# Editing a nanobody against a Kaistella T9SS sorting domain protein

The target is a T9SS type A sorting domain-containing protein from Kaistella.

Target sequence, possibly a single domain of the protein: MALDNIKVYENVLATQNATKSTLKFYPNPVKDILTISDVKEISSYTIFDISGKKVLSNSAKTSKLELNVSQLKPGMYVVKANSDGVLKTFKFIKK

Starting nanobody, numbered sequentially along the chain: EVQLVESGGGLVQAGGSLRLSCVASGINIKHHLTAWYRQPPGNERDWVATILGDYLKYADSVKGRFTVSRDNAKNTLYLQMNSLEPEDTATYYCWDLNYEIWGQGTLVTVSS

Folding the sequences together gives this model.
Amino acid sequence: MALDNIKVYENVLATQNATKSTLKFYPNPVKDILTISDVKEISSYTIFDISGKKVLSNSAKTSKLELNVSQLKPGMYVVKANSDGVLKTFKFIKK
Amino acid sequence: EVQLVESGGGLVQAGGSLRLSCVASGINIKHHLTAWYRQPPGNERDWVATILGDYLKYADSVKGRFTVSRDNAKNTLYLQMNSLEPEDTATYYCWDLNYEIWGQGTLVTVSS
């Protein structure tokens, strides 16, 4: 793919997310329901396990998202959430 | 240009050691989930080890023999492989989850 937007978009998201994200997530650790909120609309999310496998993914249309993670095995996970056209990444612990 | 470049592969006798390096450029991998995978000849690509911050995780088949680490100043991921066995023969790839990119791989051959 030769789309400059894809490459630049990923770099910008990763760099900007590292320091000053408005995205919040709780509780951490989480047992059943992970809440993800942002000042802008969240349009999609993907959860990856520690090996990088996608374990949950869906579209969304809300600034406050409540995810049922009760079926995930205990461990560390990474979330990529698209909020306001910006891909934001964080990690959480499933208990 | 965003890329991951592995190096350090080669031919080694069983029981020997190798250290693989994965240099990242165009991205900063400090806070990323980064991982090593390997693809044995004629087989699927298998997960080997992950580093995410201070969290380290290993596949059962390599626990106690392999160590993953990261040098943030060099933007480099390492895999120290000790007590190598012929079954460790594979092309080893580094991977960055945050950008979903792979390196091109480095071949490790372990002879008996």

Every structure and binding effect described here is predicted by computation, not measured.

## Trial 1: Trp95Tyr and Leu97Arg

In the binder's CDR3 loop, Trp95 rests on target Gly52, while Leu97 lies against target Phe48 and Val78 and hydrogen-bonds through its backbone to Lys80. What happens with Trp95Tyr and Leu97Arg?

The pair is predicted to weaken binding greatly. No reliable pose emerges, so the new contacts are unknown. Arginine may be too long and charged for this hydrophobic patch, though the smaller ring at 95 could also matter.

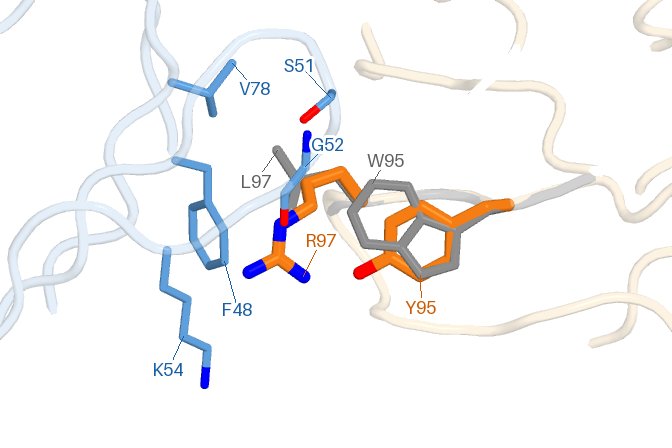
Leu97Arg and Trp95Tyr are overlaid on the earlier pose, with old side chains gray, new ones orange, and target residues including Phe48, Gly52 and Val78 blue. These views use one predicted model apiece and draw its polar contacts as dashes; some don't hold up in repeat predictions, and the text doesn't count them.

## Trial 2: Leu52Asp and Tyr99Trp

Binder Leu52, in CDR2, contacts target Ile50, Met76 and Lys91, whereas Tyr99 in CDR3 only grazes target Lys80. How do Leu52Asp and Tyr99Trp fare?

This variant is a poorer predicted binder than the incumbent, which is still the starting design. Its placement is uncertain, but aspartate probably pays a price for shedding water among largely nonpolar neighbors.

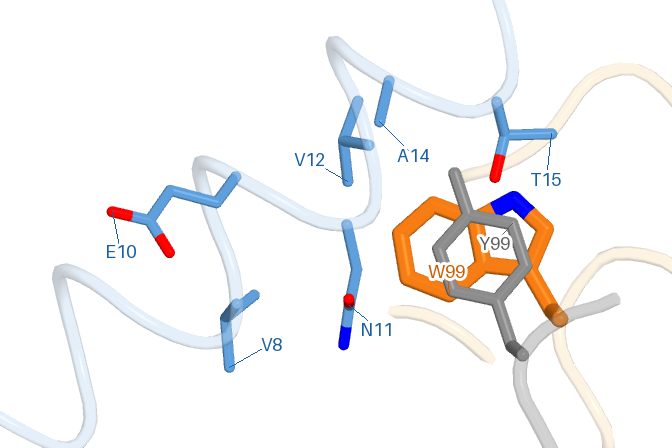
Tyr99Trp is shown with target residues including Glu10, Asn11 and Val12.

## Trial 3: Thr50Ser and Tyr99Ser

The binder's Thr50, in CDR2, touches the target's Ile50 and hydrogen-bonds to its backbone. Binder Tyr99 hardly reaches target Lys80. What do Thr50Ser and Tyr99Ser do?

They are computed to be favorable, and both enter the incumbent. Ser50 keeps threonine's contacts, Ser99 has no lasting contact, and the pose shifts so that binder Leu97 also leans on target Lys80. Smaller side chains may let the binder settle differently while retaining the hydroxyl at 50, but neither edit can be credited alone.

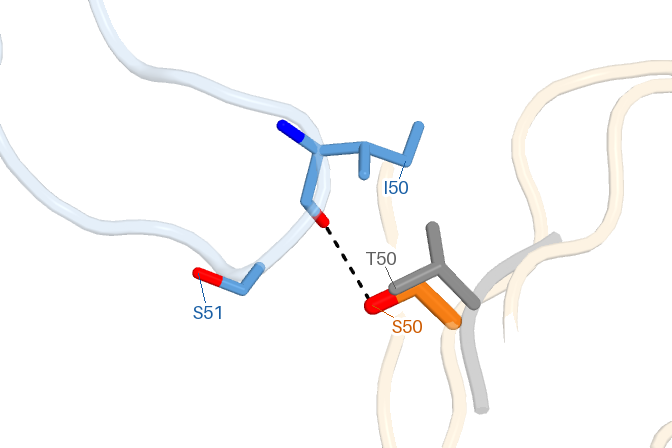
Thr50Ser is shown with target Ile50 and Ser51.

## Trial 4: His32Asn and Asn98Tyr

Binder His32, in CDR1, has no stable contact, and Asn98 in CDR3 offers a backbone hydrogen bond to target Lys80. What follows from His32Asn and Asn98Tyr?

The result is a better predicted binder and becomes the incumbent. Asn32 stays unengaged, while Tyr98 keeps the backbone bond and lies against target Asn11 and Thr89. As the pose shifts, binder Trp95 and Glu100 reach target Phe48, and Glu100 gains a salt bridge to target Lys54. The ring plausibly covers surface that asparagine leaves open.

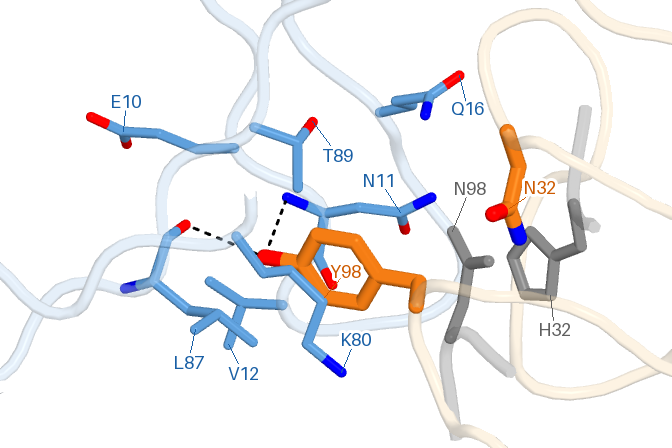
Asn98Tyr and His32Asn appear with target Asn11, Gln16, Lys80 and Thr89.

## Trial 5: Leu97Phe and Tyr98Ser

Binder Leu97 now contacts target Phe48, Val78 and Lys80, and binder Tyr98 covers target Asn11 and Thr89. How does the design respond to Leu97Phe and Tyr98Ser?

Predicted binding weakens sharply, and the variant cannot be placed with confidence. Phenylalanine may crowd its site, and serine is probably too small to replace tyrosine's packing.

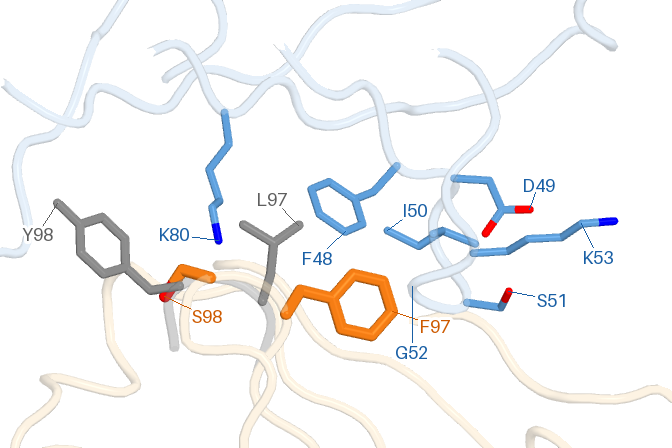
Leu97Phe and Tyr98Ser are overlaid on the earlier pose with target Phe48, Ile50 and Lys80.

## Trial 6: Tyr55Leu and Glu100Asp

Tyr55 in CDR2 sits against target Ile50 and Met76. Glu100 in CDR3 touches target Phe48 and forms salt bridges with Lys54 and Lys80. What is the effect of Tyr55Leu and Glu100Asp?

The combination is computed to be strongly unfavorable, leaving no dependable pose. Aspartate keeps the charge but is a carbon shorter, so it may not reach the lysines. Losing the flat ring at 55 could also contribute.

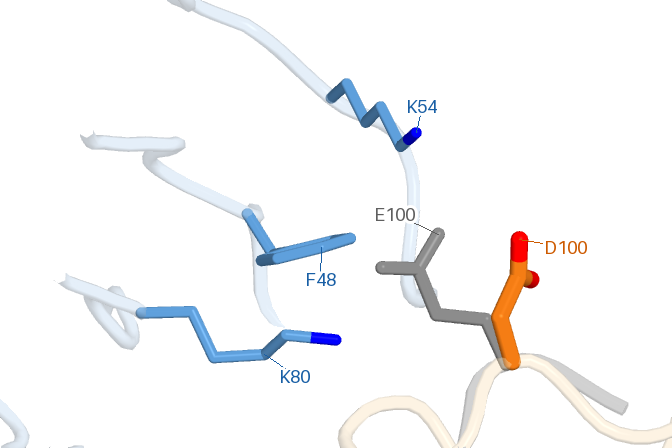
Glu100Asp is overlaid on the earlier pose with target Phe48, Lys54 and Lys80.

## Trial 7: Leu97Val and Tyr98Leu

Binder Leu97 meets target Phe48, Val78 and Lys80, and its neighbor Tyr98 meets target Asn11 and Thr89. Where do Leu97Val and Tyr98Leu leave the design?

Predicted binding is essentially unchanged, and the incumbent stays. Val97 touches target Phe48, Leu98 touches target Gln16 and Thr89, and both keep their backbone bonds to Lys80. This suggests that a sizeable uncharged side chain can serve at 98 without being aromatic.

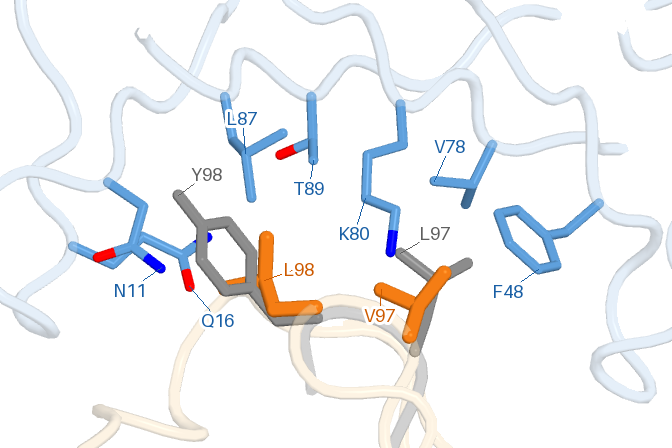
Tyr98Leu and Leu97Val appear with target Gln16, Phe48, Lys80 and Thr89.

## Trial 8: Ile27Leu and Ser50Asp

Ile27 in CDR1 just brushes target Asn11, while binder Ser50 touches target Ile50 and bonds to its backbone. What comes of Ile27Leu and Ser50Asp?

They give a much poorer predicted binder with no trustworthy pose. Aspartate is the likelier cause, since it puts a charge in a close-fitting spot and cannot donate a hydrogen bond as a hydroxyl does.

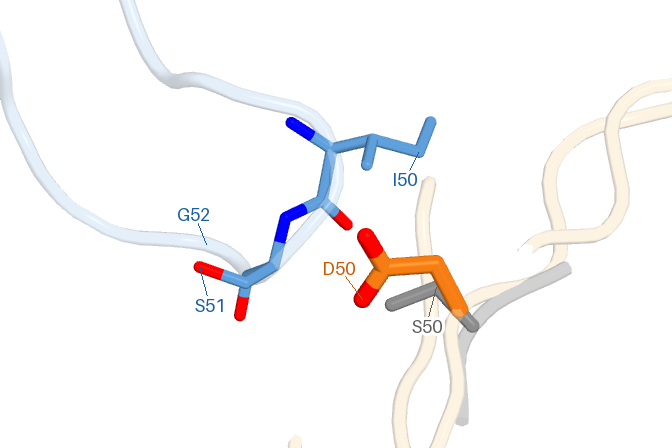
Ser50Asp is overlaid on the earlier pose with target Ile50, Ser51 and Gly52.

## Trial 9: Ile27Arg and Leu33Ile

Within CDR1, Ile27 skims target Asn11 and Leu33 presses on target Ile50. How do Ile27Arg and Leu33Ile compare with the incumbent?

These edits are predicted to weaken binding severely, and the new contacts cannot be established. Isoleucine branches closer to the backbone than leucine and may fit less well, although the new charge at 27 cannot be ruled out.

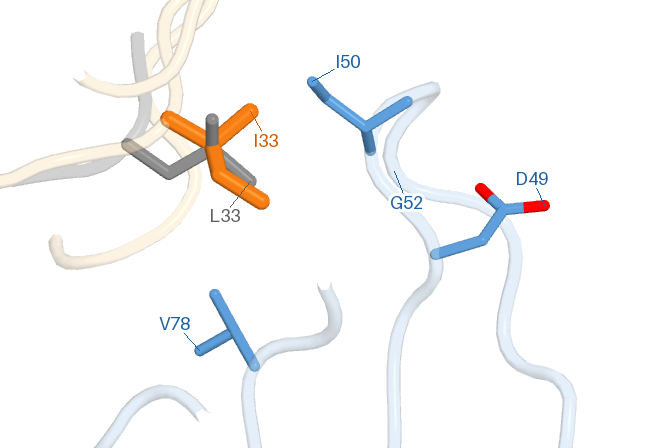
Leu33Ile is shown with target Asp49, Ile50, Gly52 and Val78.

## Trial 10: Leu33Phe and Ser50Gly

Binder Leu33 and Ser50 both contact target Ile50, with the serine also bonding to its backbone. What happens under Leu33Phe and Ser50Gly?

The change is computed to be highly unfavorable, and the pose is unresolved. Glycine has no hydroxyl for that bond, and phenylalanine may be too bulky for the space leucine fills.

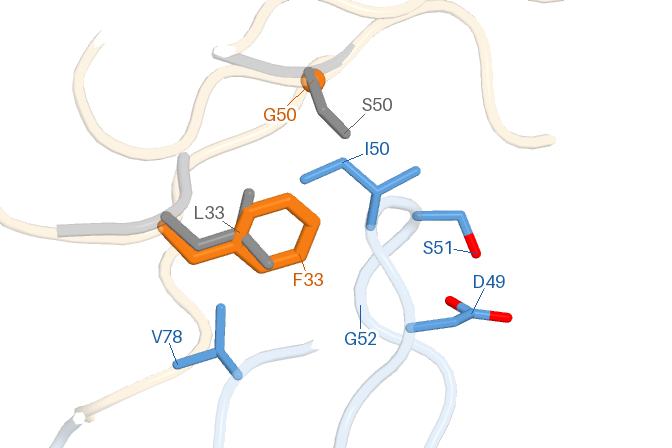
Leu33Phe and Ser50Gly are overlaid on the earlier pose with target Ile50, Ser51 and Val78.

## Trial 11: Leu33Ala and Tyr98Phe

Binder Leu33 rests on target Ile50, and binder Tyr98 on target Asn11 and Thr89. What do Leu33Ala and Tyr98Phe bring?

Predicted binding falls steeply, with no clear placement on the target. Because leucine is tolerated at 98 in trial 7, tyrosine's hydroxyl seems dispensable. That points to a gap left by alanine at 33.

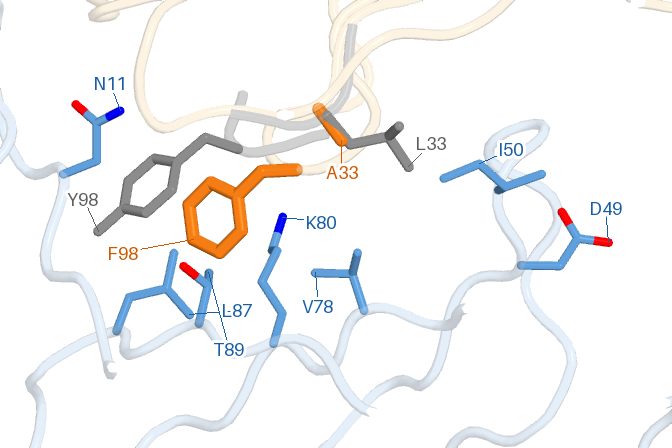
Tyr98Phe and Leu33Ala are overlaid on the earlier pose with target Asn11, Ile50, Val78 and Thr89.

## Trial 12: Leu52Glu and Tyr55Lys

In CDR2, Leu52 touches target Ile50 and Lys91, and Tyr55 touches target Ile50 and Met76. How do Leu52Glu and Tyr55Lys perform?

The variant is a far poorer predicted binder and lacks a reliable pose. Glutamate could in principle pair with target Lys91, but replacing the hydrophobic cover over Ile50 and Met76 with charges probably costs more.

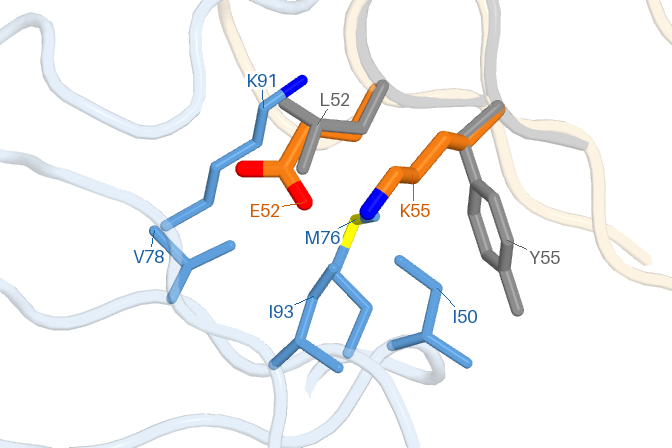
Leu52Glu and Tyr55Lys are overlaid on the earlier pose with target Ile50, Met76 and Lys91.

## Trial 13: Leu33Phe and Leu97Arg

Binder Leu33 adjoins target Ile50, while binder Leu97 adjoins target Phe48, Val78 and Lys80. What results from combining Leu33Phe with Leu97Arg?

Together they are computed to be very unfavorable, and no convincing pose is found. Each has already appeared in a much poorer predicted binder, which is consistent with limited room at both sites, though neither edit is tested alone.

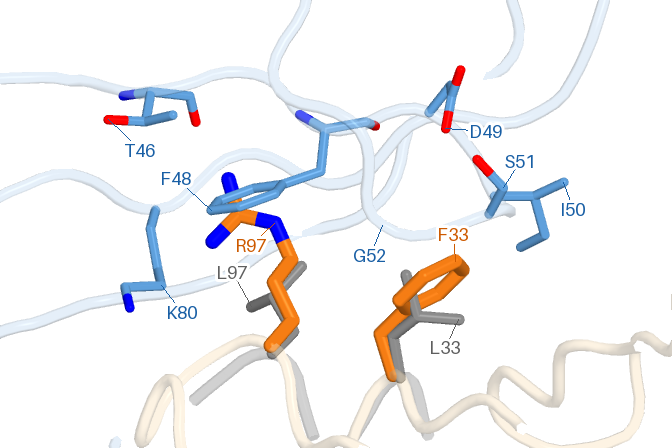
Leu97Arg and Leu33Phe are overlaid on the earlier pose with target Phe48, Ile50 and Lys80.

## Trial 14: Gly26Arg and Tyr55Asn

Gly26 in CDR1 makes glancing contact with target Leu13, and binder Tyr55 covers target Ile50 and Met76. What changes with Gly26Arg and Tyr55Asn?

Binding is predicted to become much weaker. Arg26 finds no steady partner, and Asn55 reaches target Met76 but no longer Ile50. The smaller polar side chain probably shields this hydrophobic surface poorly, and replacing glycine may also strain CDR1.

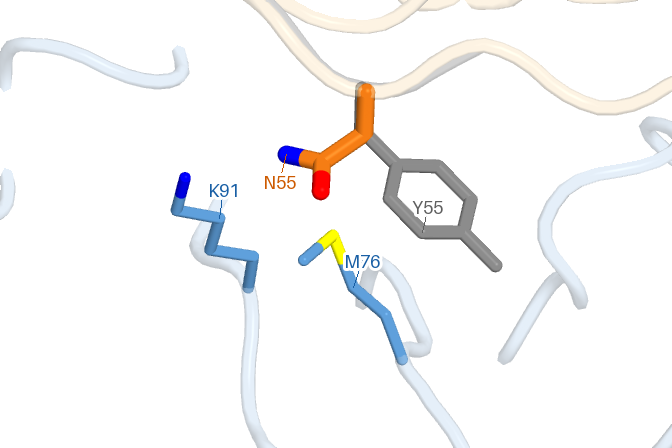
Tyr55Asn is shown with target Met76 and Lys91, with the old binder overlaid on the new pose.

## Trial 15: Ser50Thr and Tyr98Arg

Binder Ser50 touches and hydrogen-bonds to target Ile50. Binder Tyr98 lies on target Asn11 and Thr89, with a backbone bond to Lys80. How do Ser50Thr and Tyr98Arg turn out?

A much poorer predicted binder results. Thr50 keeps serine's contacts, but Arg98 retains only the backbone bond. The pose shifts, and binder Trp95 and Glu100 lose touch with target Phe48. Much of the packing gained in trial 4 thus disappears, making arginine the likelier cause.

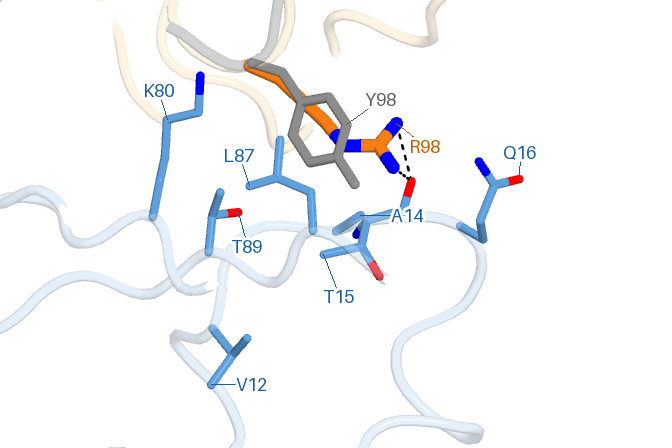
Tyr98Arg appears with target Gln16, Lys80, Leu87 and Thr89.

## Trial 16: Lys57Tyr and Leu97Gln

Lys57 in CDR2 leans on target Ile50. Binder Leu97 contacts target Phe48, Val78 and Lys80, with a backbone bond to that lysine. What is the effect of Lys57Tyr and Leu97Gln?

The pair is predicted to strengthen binding, and both edits join the incumbent. Tyr57 stays on target Ile50. Gln97 gives up the Lys80 contacts but still touches target Phe48 and Val78, and it hydrogen-bonds to Thr89. Elsewhere, binder Asn32 bonds to target Gln16, framework Trp47 reaches target Ile50, and binder Leu52 reaches target Val78, while Leu52 and Tyr55 both leave Ile50.

Glutamine may suit the site by combining packing with an uncharged polar tip, and tyrosine may be a better neighbor for isoleucine than lysine is. Their contributions cannot be separated.

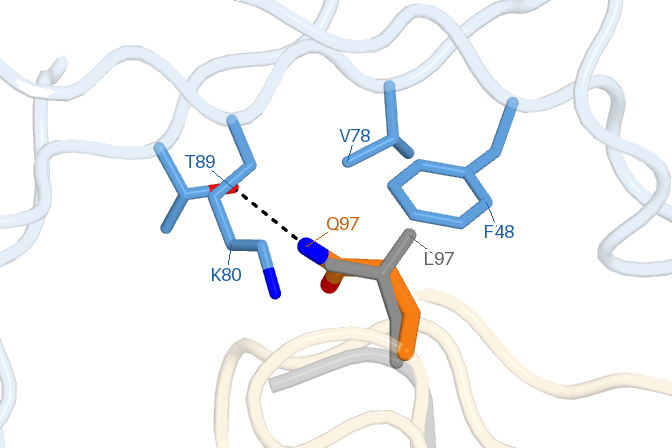
Leu97Gln is shown with target Phe48, Val78, Lys80 and Thr89.

## Trial 17: Gly26Tyr and Glu100Ala

Binder Gly26 now grazes target Ala14, while binder Glu100 touches target Phe48 and pairs with Lys54 and Lys80. What follows from Gly26Tyr and Glu100Ala?

The edits are computed to be strongly unfavorable, and the binder's position becomes uncertain. Alanine cannot form salt bridges, a likely explanation, although glycine's flexibility at 26 is lost too.

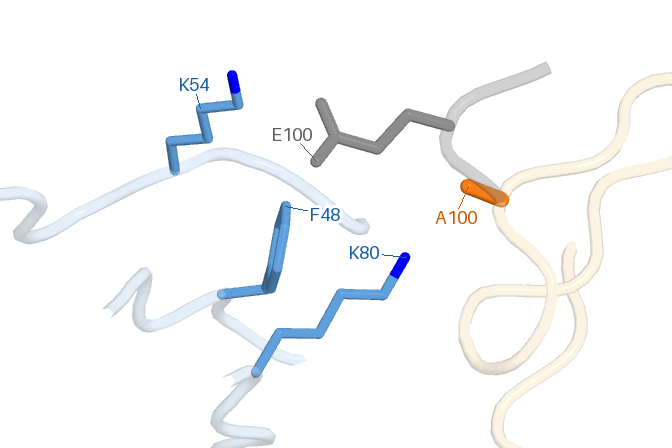
Glu100Ala appears with target Phe48, Lys54 and Lys80.

## Trial 18: Ile27Glu and Leu52Thr

Binder Ile27 scarcely meets target Asn11, and binder Leu52 now sits against target Val78 and Lys91. How does the design fare with Ile27Glu and Leu52Thr?

It is a far poorer predicted binder, without a dependable pose. Threonine may be too short and polar to replace leucine, in keeping with the aspartate and glutamate variants at 52. The charge at 27 may add to the loss.

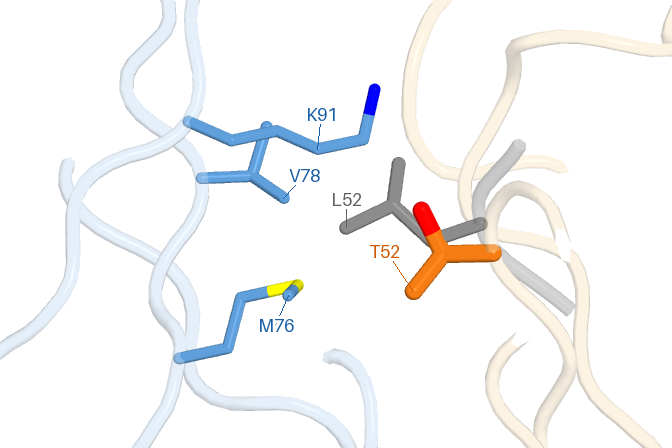
Leu52Thr is shown with target Met76, Val78 and Lys91.

## The final design and what the target wants

The best design is the incumbent from trial 16, a far better predicted binder than the start, with a confidently modelled interface. It carries His32Asn, Thr50Ser, Lys57Tyr, Leu97Gln, Asn98Tyr and Tyr99Ser.

Final sequence: EVQLVESGGGLVQAGGSLRLSCVASGINIKHNLTAWYRQPPGNERDWVASILGDYLYYADSVKGRFTVSRDNAKNTLYLQMNSLEPEDTATYYCWDQYSEIWGQGTLVTVSS

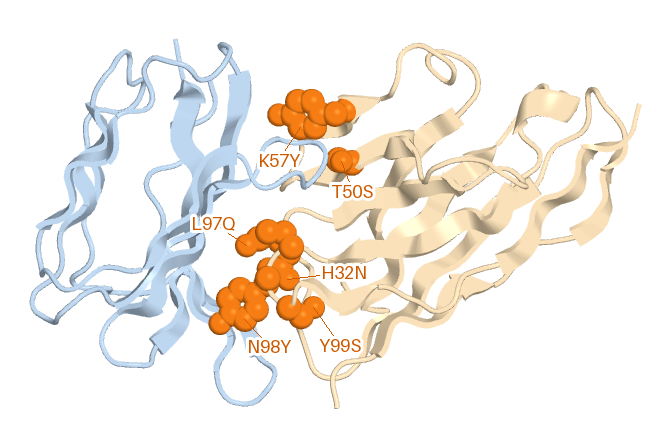
The whole final complex shows the target in pale blue and the binder in pale orange, with side chains that differ from the start as orange spheres.

Because the edits come in pairs, preferences at single positions are inferences. Over target Ile50, Met76 and Val78, the predictions favor hydrophobic cover from leucines at binder positions 33 and 52 and aromatic rings at 47, 55 and 57. They also favor a small hydroxyl side chain at binder position 50, which bonds to the target backbone at Ile50, as framework Tyr37 does at target Ser51.

In CDR3, the predictions favor Trp95 over target Phe48 and Gly52, and a modest uncharged side chain at 97, where glutamine can also bond to target Thr89. They favor a sizeable uncharged residue at 98, with its backbone bonded to target Lys80, and glutamate at 100 to reach target Lys54 and Lys80. In CDR1, Asn28, His31 and Asn32 extend the final interface around target Gln16.

The predictions argue against reshaping binder Leu33, putting charged or small polar residues at 52 or 55, removing the hydroxyl at 50, placing arginine at 97 or 98, and shortening Glu100.